The target was a helix-turn-helix regulatory protein of the LysR family from Thermoactinomycetaceae, possibly a single domain of it. Its binding site was largely helical, taking in the N-terminus, a short central segment and one face of the long C-terminal helical stretch.

Target sequence: MEIYQLRYFLTIVKCKNFTKAAKQLHITQPALSKQMKCLEEEMRQKLLLRTRKGVQLTPEGKLLKKHAETILMEVEKVNQYIKKESV

Starting binder, a 90-residue miniprotein: SRTILKLIIKAYIRRLIKRFIKSVKKKGGADKKDIDDIIKAVEKADASNFEKTFSDVDKAIDSSNFSKDFKNSLKNFIKLYLRIAKDLKE

Co-folded model of the target and the binder:
Amino acid sequence: MEIYQLRYFLTIVKCKNFTKAAKQLHITQPALSKQMKCLEEEMRQKLLLRTRKGVQLTPEGKLLKKHAETILMEVEKVNQYIKKESV
Amino acid sequence: SRTILKLIIKAYIRRLIKRFIKSVKKKGGADKKDIDDIIKAVEKADASNFEKTFSDVDKAIDSSNFSKDFKNSLKNFIKLYLRIAKDLKE
């Protein structure tokens, strides 16, 4: 599991659409879909469901969303700290 | 299952804590003893006694030479780790 995979996941959740999320991330939709399959395989869980109403979260997807939001927020704070201390 | 997912997320957060502490050590300013004390406290964390465990880790972080901003971020990761560990116990 990588930080960029969590960013991709949360972007899909926000956009509720793989194609729109891929455009926002500046990657192809097949590349985004492949990364989400890799993430689901690592987590051993289905996280996303494509429905006629758009992309929905499984119960496991909702759990990951909650924790991914906190993880990314704190990672950004640490990255800013490391940049300030790099010199 | 949500149990498996929680275990994987918990392990990932623990790895992130170690990576961030190591990154700050490489930039200088952190004593090896401070780093080892924090890691040891995290590894001894017991979700059944969340407040005592957080208090012990909090004291180890506060006694370190880390900056206030890094200490706060590290405490937030540890709170998340312990909350998930508590959820896993039942």

Binder helix 1 ran along the site from target Met43 and Glu60 to Tyr81, while binder helix 4 lay beside the target's His67 to Tyr81 stretch. All structures, and all verdicts on whether a swap helped or harmed binding, were computed rather than measured. Each design was compared with its parent, the best binder up to that point.

## Design 1: I9L/I84L

Binder Ile9, in helix 1, rested against target Met43, Leu64 and His67, and binder Ile84, in helix 4, also met that histidine. Turning both into leucine had a negative predicted effect, and the parent was kept. The complex could not be placed reliably. Since hydrophobicity hardly changed, side-chain shape may have mattered at one or both positions.

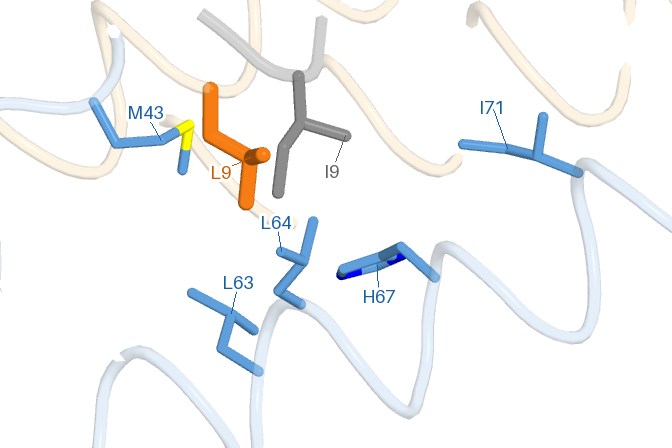
The I9L swap near target Met43, Leu64 and His67, with the old side chain gray, the new one orange and target residues blue. Here and below, any dashes link polar atoms that lie close in one sampled model; a bond that most other predictions lack is treated as absent in the text.

## Design 2: I4Q/F20D

In binder helix 1, Ile4 only grazed target Met43, Arg44 and Gln45, whereas Phe20 covered target Val75 and Val78. The design was inferior by the score and was dropped. Its binding mode was uncertain, but a carboxylate facing two valines was a plausible cost.

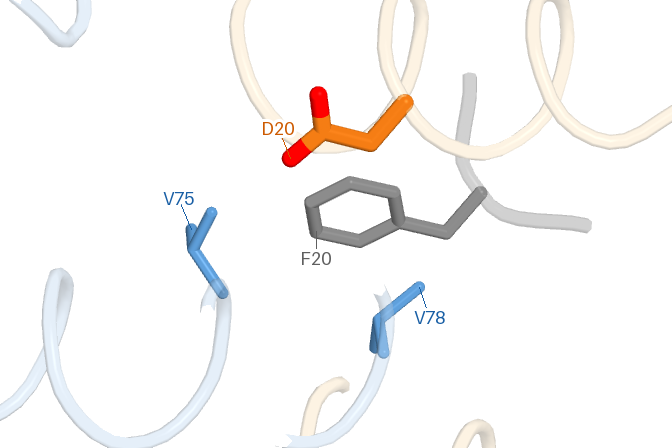
F20D beside target Val75 and Val78.

## Design 3: S23Y/F77P

Binder Ser23, in helix 1, brushed target Ile82, and binder Phe77, in helix 4, lay on target Glu74 and Val75. By the model, this design was less likely to bind, so the parent stood. No dependable complex emerged. Proline lacks a backbone NH and may have disrupted helix 4, although the tyrosine could also have contributed.

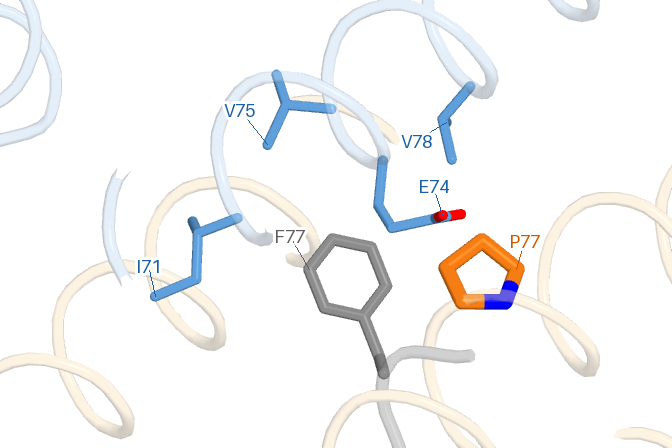
F77P with target Ile71, Glu74, Val75 and Val78.

## Design 4: I21L

Binder Ile21, in helix 1, had no consistent contact with the target. Leucine there was expected to enhance affinity, and this design became the parent. Leu21 also stayed off the target, but binder Lys27 now reached target Ile82. An adjustment of the binder's own packing could explain such an indirect gain.

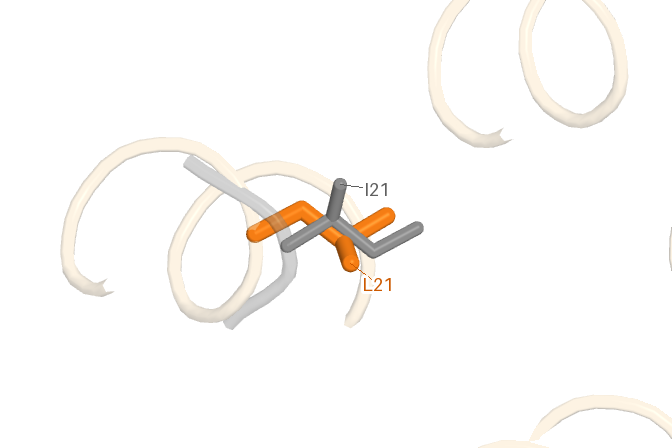
I21L, with no target residue near enough to be drawn.

## Design 5: L5A/Y12E

Along binder helix 1, Leu5 contacted target Met43, Glu60 and Leu63, and Tyr12 contacted target Met1 and Ile71. The predicted effect was strongly negative, and neither swap was kept. With no reliable structure, the likely explanation was lost nonpolar surface at position 5, a charge among hydrophobic neighbours at 12, or both.

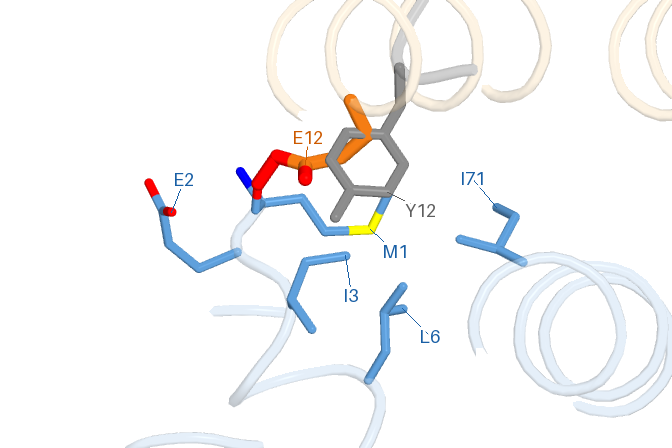
Y12E among target Met1, Ile3, Leu6 and Ile71.

## Design 6: L5I/F66W

Binder Leu5 sat against target Met43, Glu60 and Leu63, while Phe66, in a binder loop, skimmed target Tyr81. This pair was superior by the score and was carried forward. Ile5 held target Met43 and Glu60 but not Leu63, Trp66 still only skimmed the tyrosine, and binder Arg2 left target Glu60. These contacts did not explain the gain.

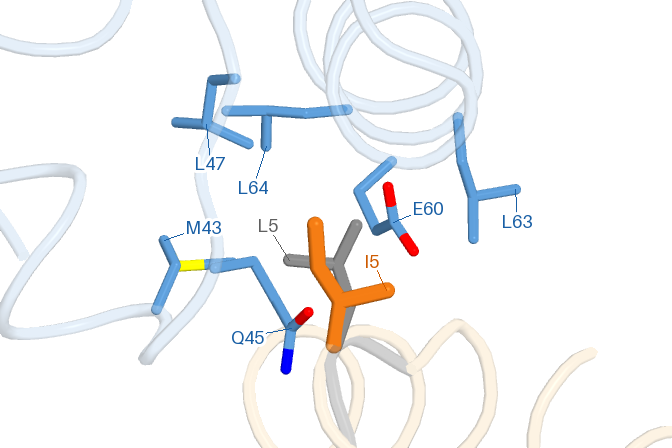
L5I surrounded by target Met43, Glu60, Leu63 and Leu64.

## Design 7: I13Q/S73E

Binder Ile13, in helix 1, touched target Ile71, and binder Ser73, in helix 4, hydrogen-bonded to target Glu74. The swaps were expected to reduce affinity greatly and were discarded. The binder's placement became uncertain. Glutamate may have repelled target Glu74, and glutamine was probably a poor partner for an isoleucine.

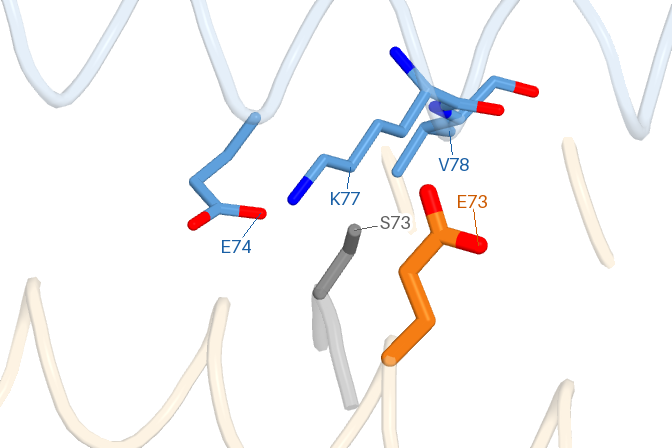
S73E near target Glu74, Lys77 and Val78, with the variant laid onto the parent's pose.

## Design 8: F70K/F77M

Two rings of binder helix 4 were replaced: Phe70, which lay on target Val78 and Tyr81, and Phe77, on target Glu74 and Val75. The model rated the design far less likely to bind, leaving the parent in place. No trustworthy arrangement was found. Lysine may have suited its nonpolar neighbours poorly, but methionine's share could not be separated.

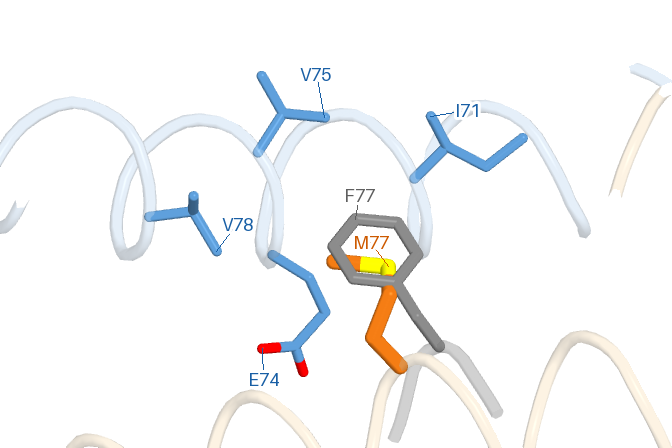
F77M overlaid on the parent's pose, beside target Ile71, Glu74 and Val75.

## Design 9: F20Y/F77R

Binder Phe20 and Phe77 both touched target Val75, the first also reaching target Val78 and the second Glu74. Far inferior by the score, this design was set aside. It gave no reliable contacts. Arginine could in principle pair with the glutamate, but burying a charge or a hydroxyl near the valines may have cost more.

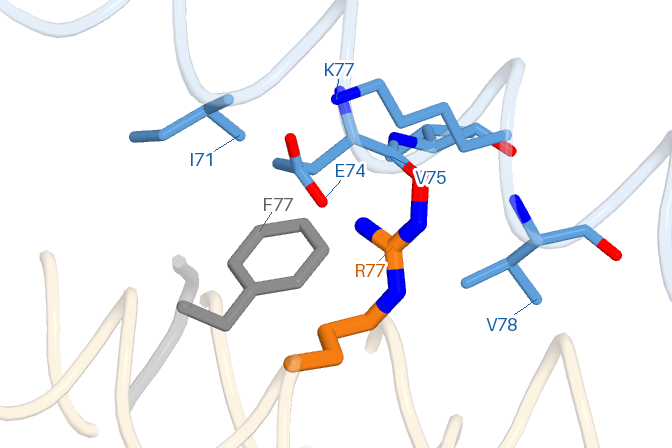
F77R facing target Ile71, Glu74, Val75 and Lys77.

## Design 10: F77N

Only binder Phe77, the neighbour of target Glu74 and Val75, changed here. Asparagine had a large negative predicted effect and was not retained. Although the complex was unresolved, this single swap showed that position 77 mattered on its own, probably because it needed nonpolar bulk and a residue comfortable in a helix.

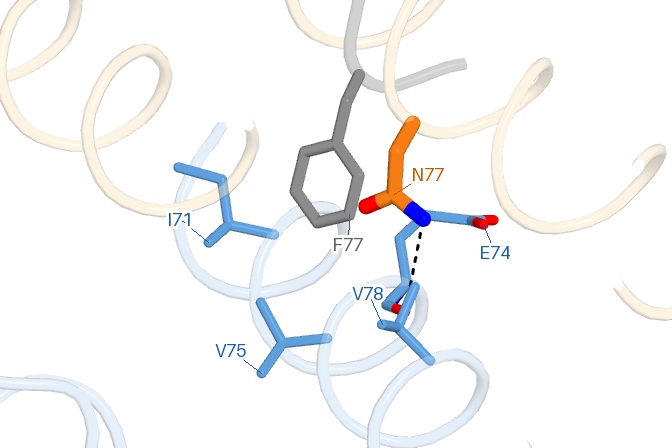
F77N next to target Ile71, Glu74, Val75 and Val78.

## Design 11: F70M/I84K

At opposite ends of binder helix 4, Phe70 met target Val78 and Tyr81, and Ile84 met target His67. The swaps were expected to reduce affinity sharply, and the parent remained. No convincing complex was obtained. Both designs that removed the Phe70 ring fared badly, suggesting that it was useful, though each carried a second swap.

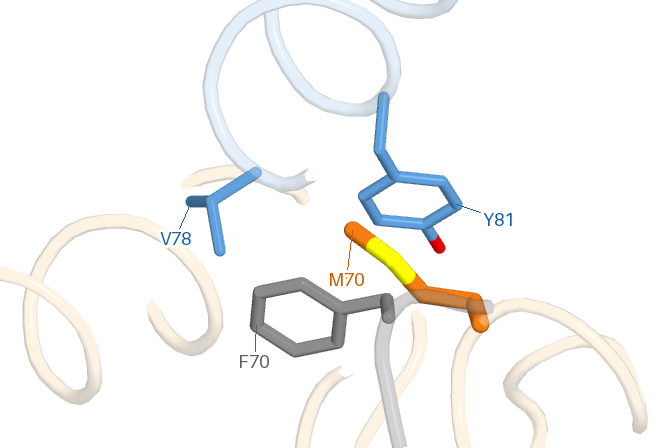
F70M by target Val78 and Tyr81, with the variant placed on the parent's pose.

## Design 12: S1F

Ser1, at the binder's N-terminus, made a backbone hydrogen bond to target Gln45. With phenylalanine, the design was inferior by the score and was not pursued. Packing against target Gln45 and Glu60 replaced that bond. Binder Ile5 also reached target Gln45, and binder Tyr12 gained contact with target Glu2 and a hydrogen bond to the target's Ile3 backbone. The added contacts left the decline unexplained.

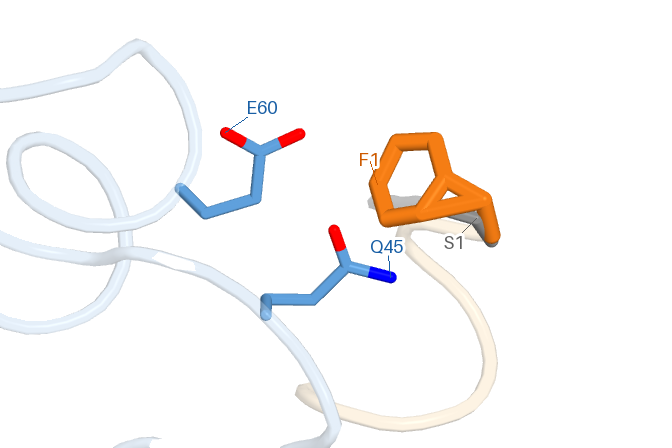
S1F alongside target Gln45 and Glu60.

## Design 13: F77E/L80V

In binder helix 4, Phe77 leaned on target Glu74 and Val75, and Leu80 on target Thr70. Binding was much less likely by the model, and both swaps were abandoned. The geometry was uncertain. Repulsion from target Glu74 was a reasonable suspect, as was valine's shorter reach and weaker helix preference.

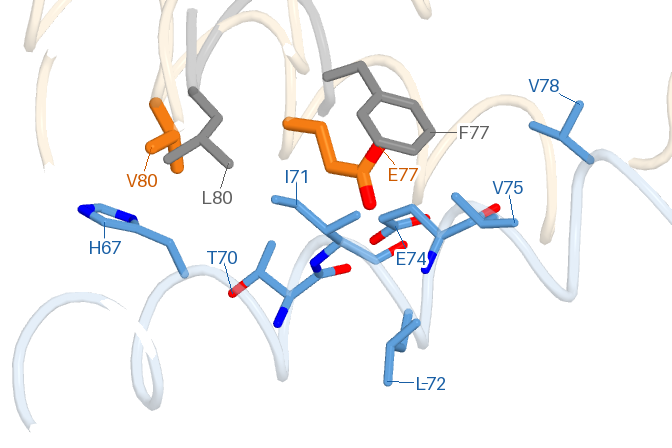
F77E/L80V laid onto the parent's pose, near target His67, Thr70, Glu74 and Val75.

## Design 14: I8A/Y12L

Two side chains of binder helix 1 shrank: Ile8, which touched target Met43, and Tyr12, which touched target Met1, Ile3 and Ile71. The predicted effect was positive, making this the new parent. Ala8 kept its contact, and Leu12 settled against target Met1, Ile3 and Leu6.

Binder Ile4 gained target Met43, binder Ile9 gained target Met1, and binder Arg15 hydrogen-bonded to the Met1 backbone, while binder Ser1 lost its bond to target Gln45. Smaller nonpolar residues may have let the helix fit the target's N-terminus more closely, though neither swap was tested alone.

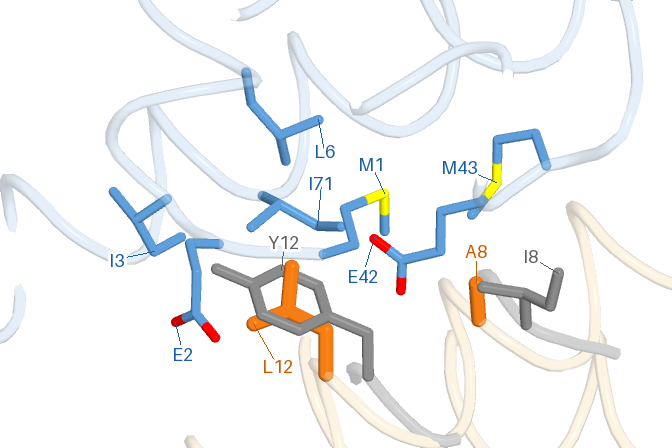
I8A/Y12L with target Met1, Ile3, Leu6 and Met43.

## Design 15: I13V/F77L

Binder Ile13 and Phe77 shared target Ile71, and the ring also covered target Glu74 and Val75. Together the swaps were expected to enhance affinity, and both passed into the parent. Val13 still touched target Ile71, while Leu77 retained only Glu74.

Binder Ala8 picked up target Met1, binder Phe20 and Ser23 picked up target Ile82, and binder Ile84 left target His67. Trimming the middle of the interface while keeping it hydrophobic may have helped helix 1 settle at both ends.

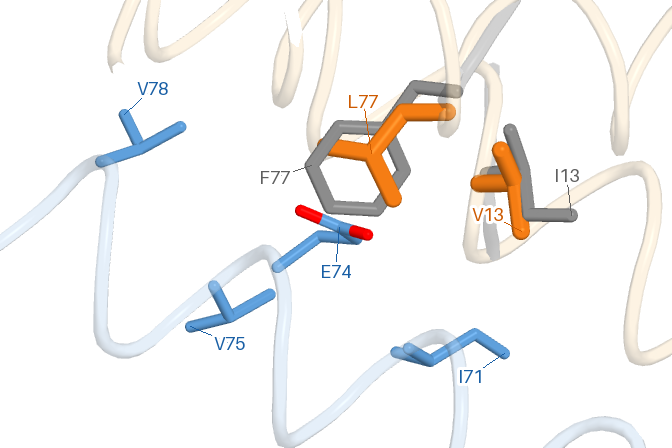
I13V/F77L against target Ile71, Glu74, Val75 and Val78.

## Design 16: G28F

Binder Gly28, in the loop after helix 1, made no lasting target contact. Phenylalanine left the design less likely to bind, by the model, and was not adopted. The ring only grazed target Tyr81, which lost its contact with binder Val24. The loop may have depended on glycine's small size or backbone freedom.

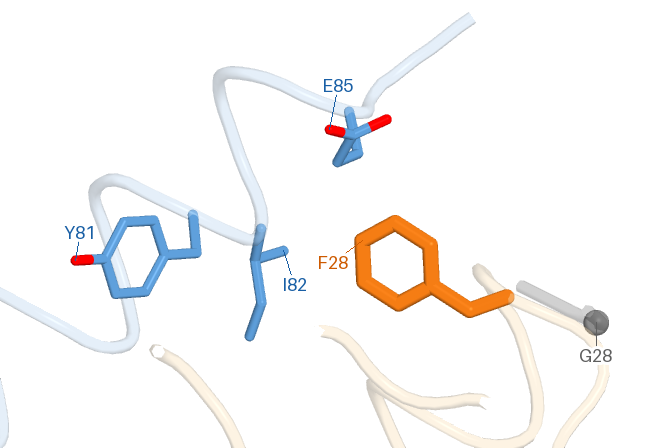
G28F near target Tyr81, Ile82 and Glu85.

## Design 17: L16Q/G28F

Binder Leu16, in helix 1, rested on target Ile3, while binder Gly28 had no regular partner. The predicted effect was negative, so the parent was unchanged. Gln16 touched target Ile3 and Val75, and Phe28 reached target Glu85, but binder Val24 and Trp66 both lost target Tyr81. Because G28F was unfavorable alone, glutamine's own effect remained unclear.

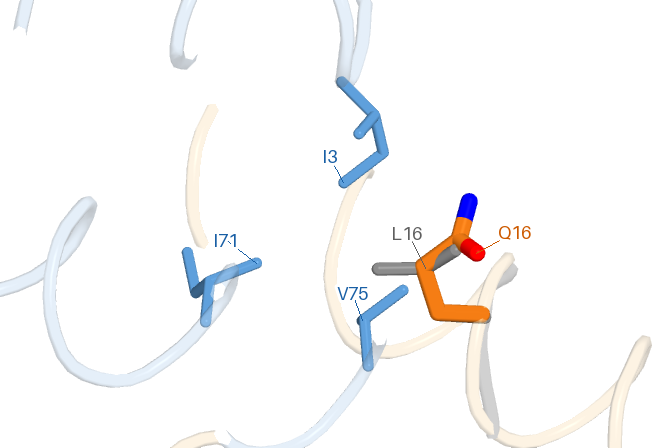
L16Q amid target Ile3, Ile71 and Val75.

## Design 18: K6L/G28F

Binder Lys6, in helix 1, lay against target Leu63, and binder Gly28 had no steady contact. By the score the design was inferior, and it was dropped. Leu6 kept the lysine's contact and Phe28 met target Tyr81 and Glu85, yet binder Ala8 lost target Met1, and binder Phe20 and Ser23 lost target Ile82. The bulkier loop may have shifted helix 1, although K6L was never isolated.

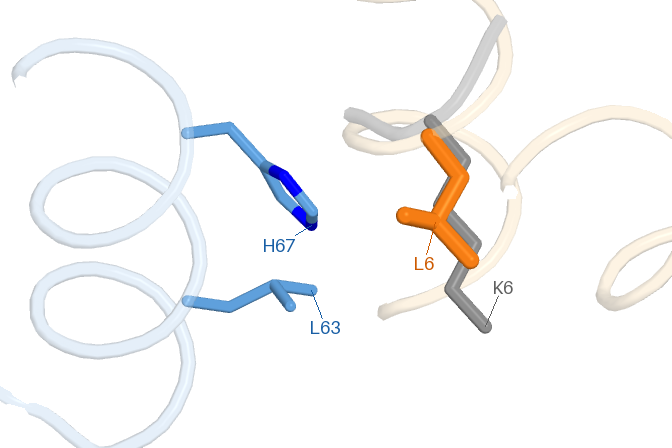
K6L beside target Leu63 and His67.

## Design 19: L12I/L80F

Binder Leu12 contacted target Met1 and Ile3, and binder Leu80 contacted target His67 and Ile71. These swaps were expected to reduce affinity substantially and were rejected. Ile12 added target Glu2, Phe80 added target Thr70, and binder Ile9 reached target Ile71. However, binder Lys6, Ser23 and Ser73 lost their packing against target Leu63, Ile82 and Glu74, respectively. Altered branching or extra central bulk may have disturbed the wider fit.

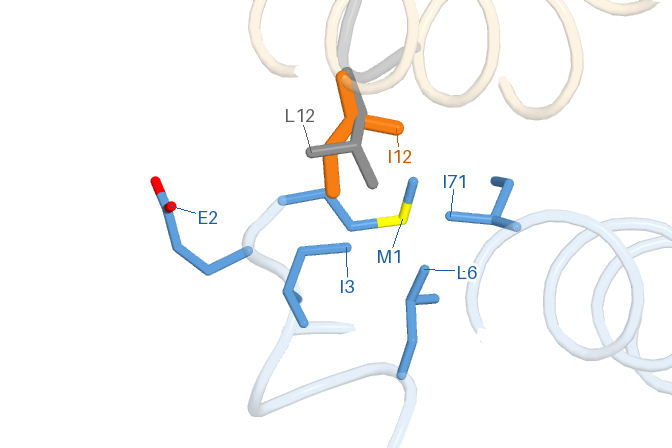
L12I among target Met1, Glu2, Ile3 and Leu6.

## The final binder and its target

Design 15 was the best overall, far superior to the start by the score, with a confidently predicted interface. It carried L5I/I8A/Y12L/I13V/I21L/F66W/F77L.

Final sequence: SRTIIKLAIKALVRRLIKRFLKSVKKKGGADKKDIDDIIKAVEKADASNFEKTFSDVDKAIDSSNWSKDFKNSLKNLIKLYLRIAKDLKE

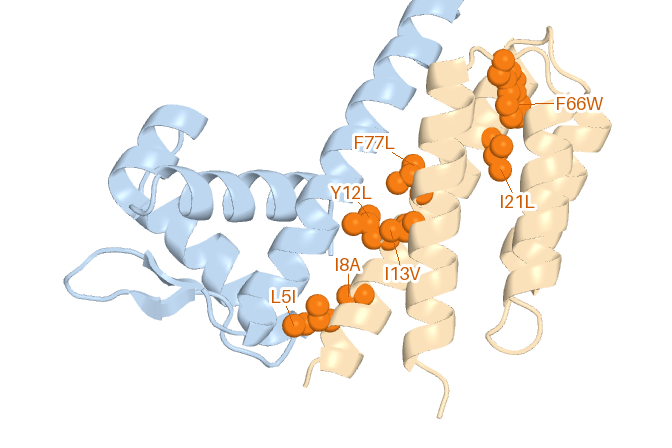
The whole final complex, with the target pale blue, the binder pale orange and side chains that differ from the start as orange spheres.

The predictions favored a long hydrophobic face built mostly from modest side chains. On binder helix 1, Ile5, Ala8 and Ile9 covered the target's Met43, Leu63 and Leu64 patch, Leu12 and Leu16 met its N-terminus, and Val13 met its Ile71. On binder helix 4, leucines at 77 and 80 suited the surface from target His67 to Glu74. Aromatic binder residues Phe20, Trp66 and Phe70 gathered around target Val78 and Tyr81. Polar contacts lined this face, with binder Arg15 forming a salt bridge to target Glu2, and binder Ser73 and Asn76 hydrogen-bonding to target Glu74.

Single swaps gave the clearest guidance for the binder, favoring leucine at 21 and disfavoring asparagine at 77 and phenylalanine at 1 or 28. Less directly, predictions for paired swaps argued against charges on the hydrophobic face, acids facing target Glu74, proline in helix 4, and isoleucine at 12 combined with a large ring at 80.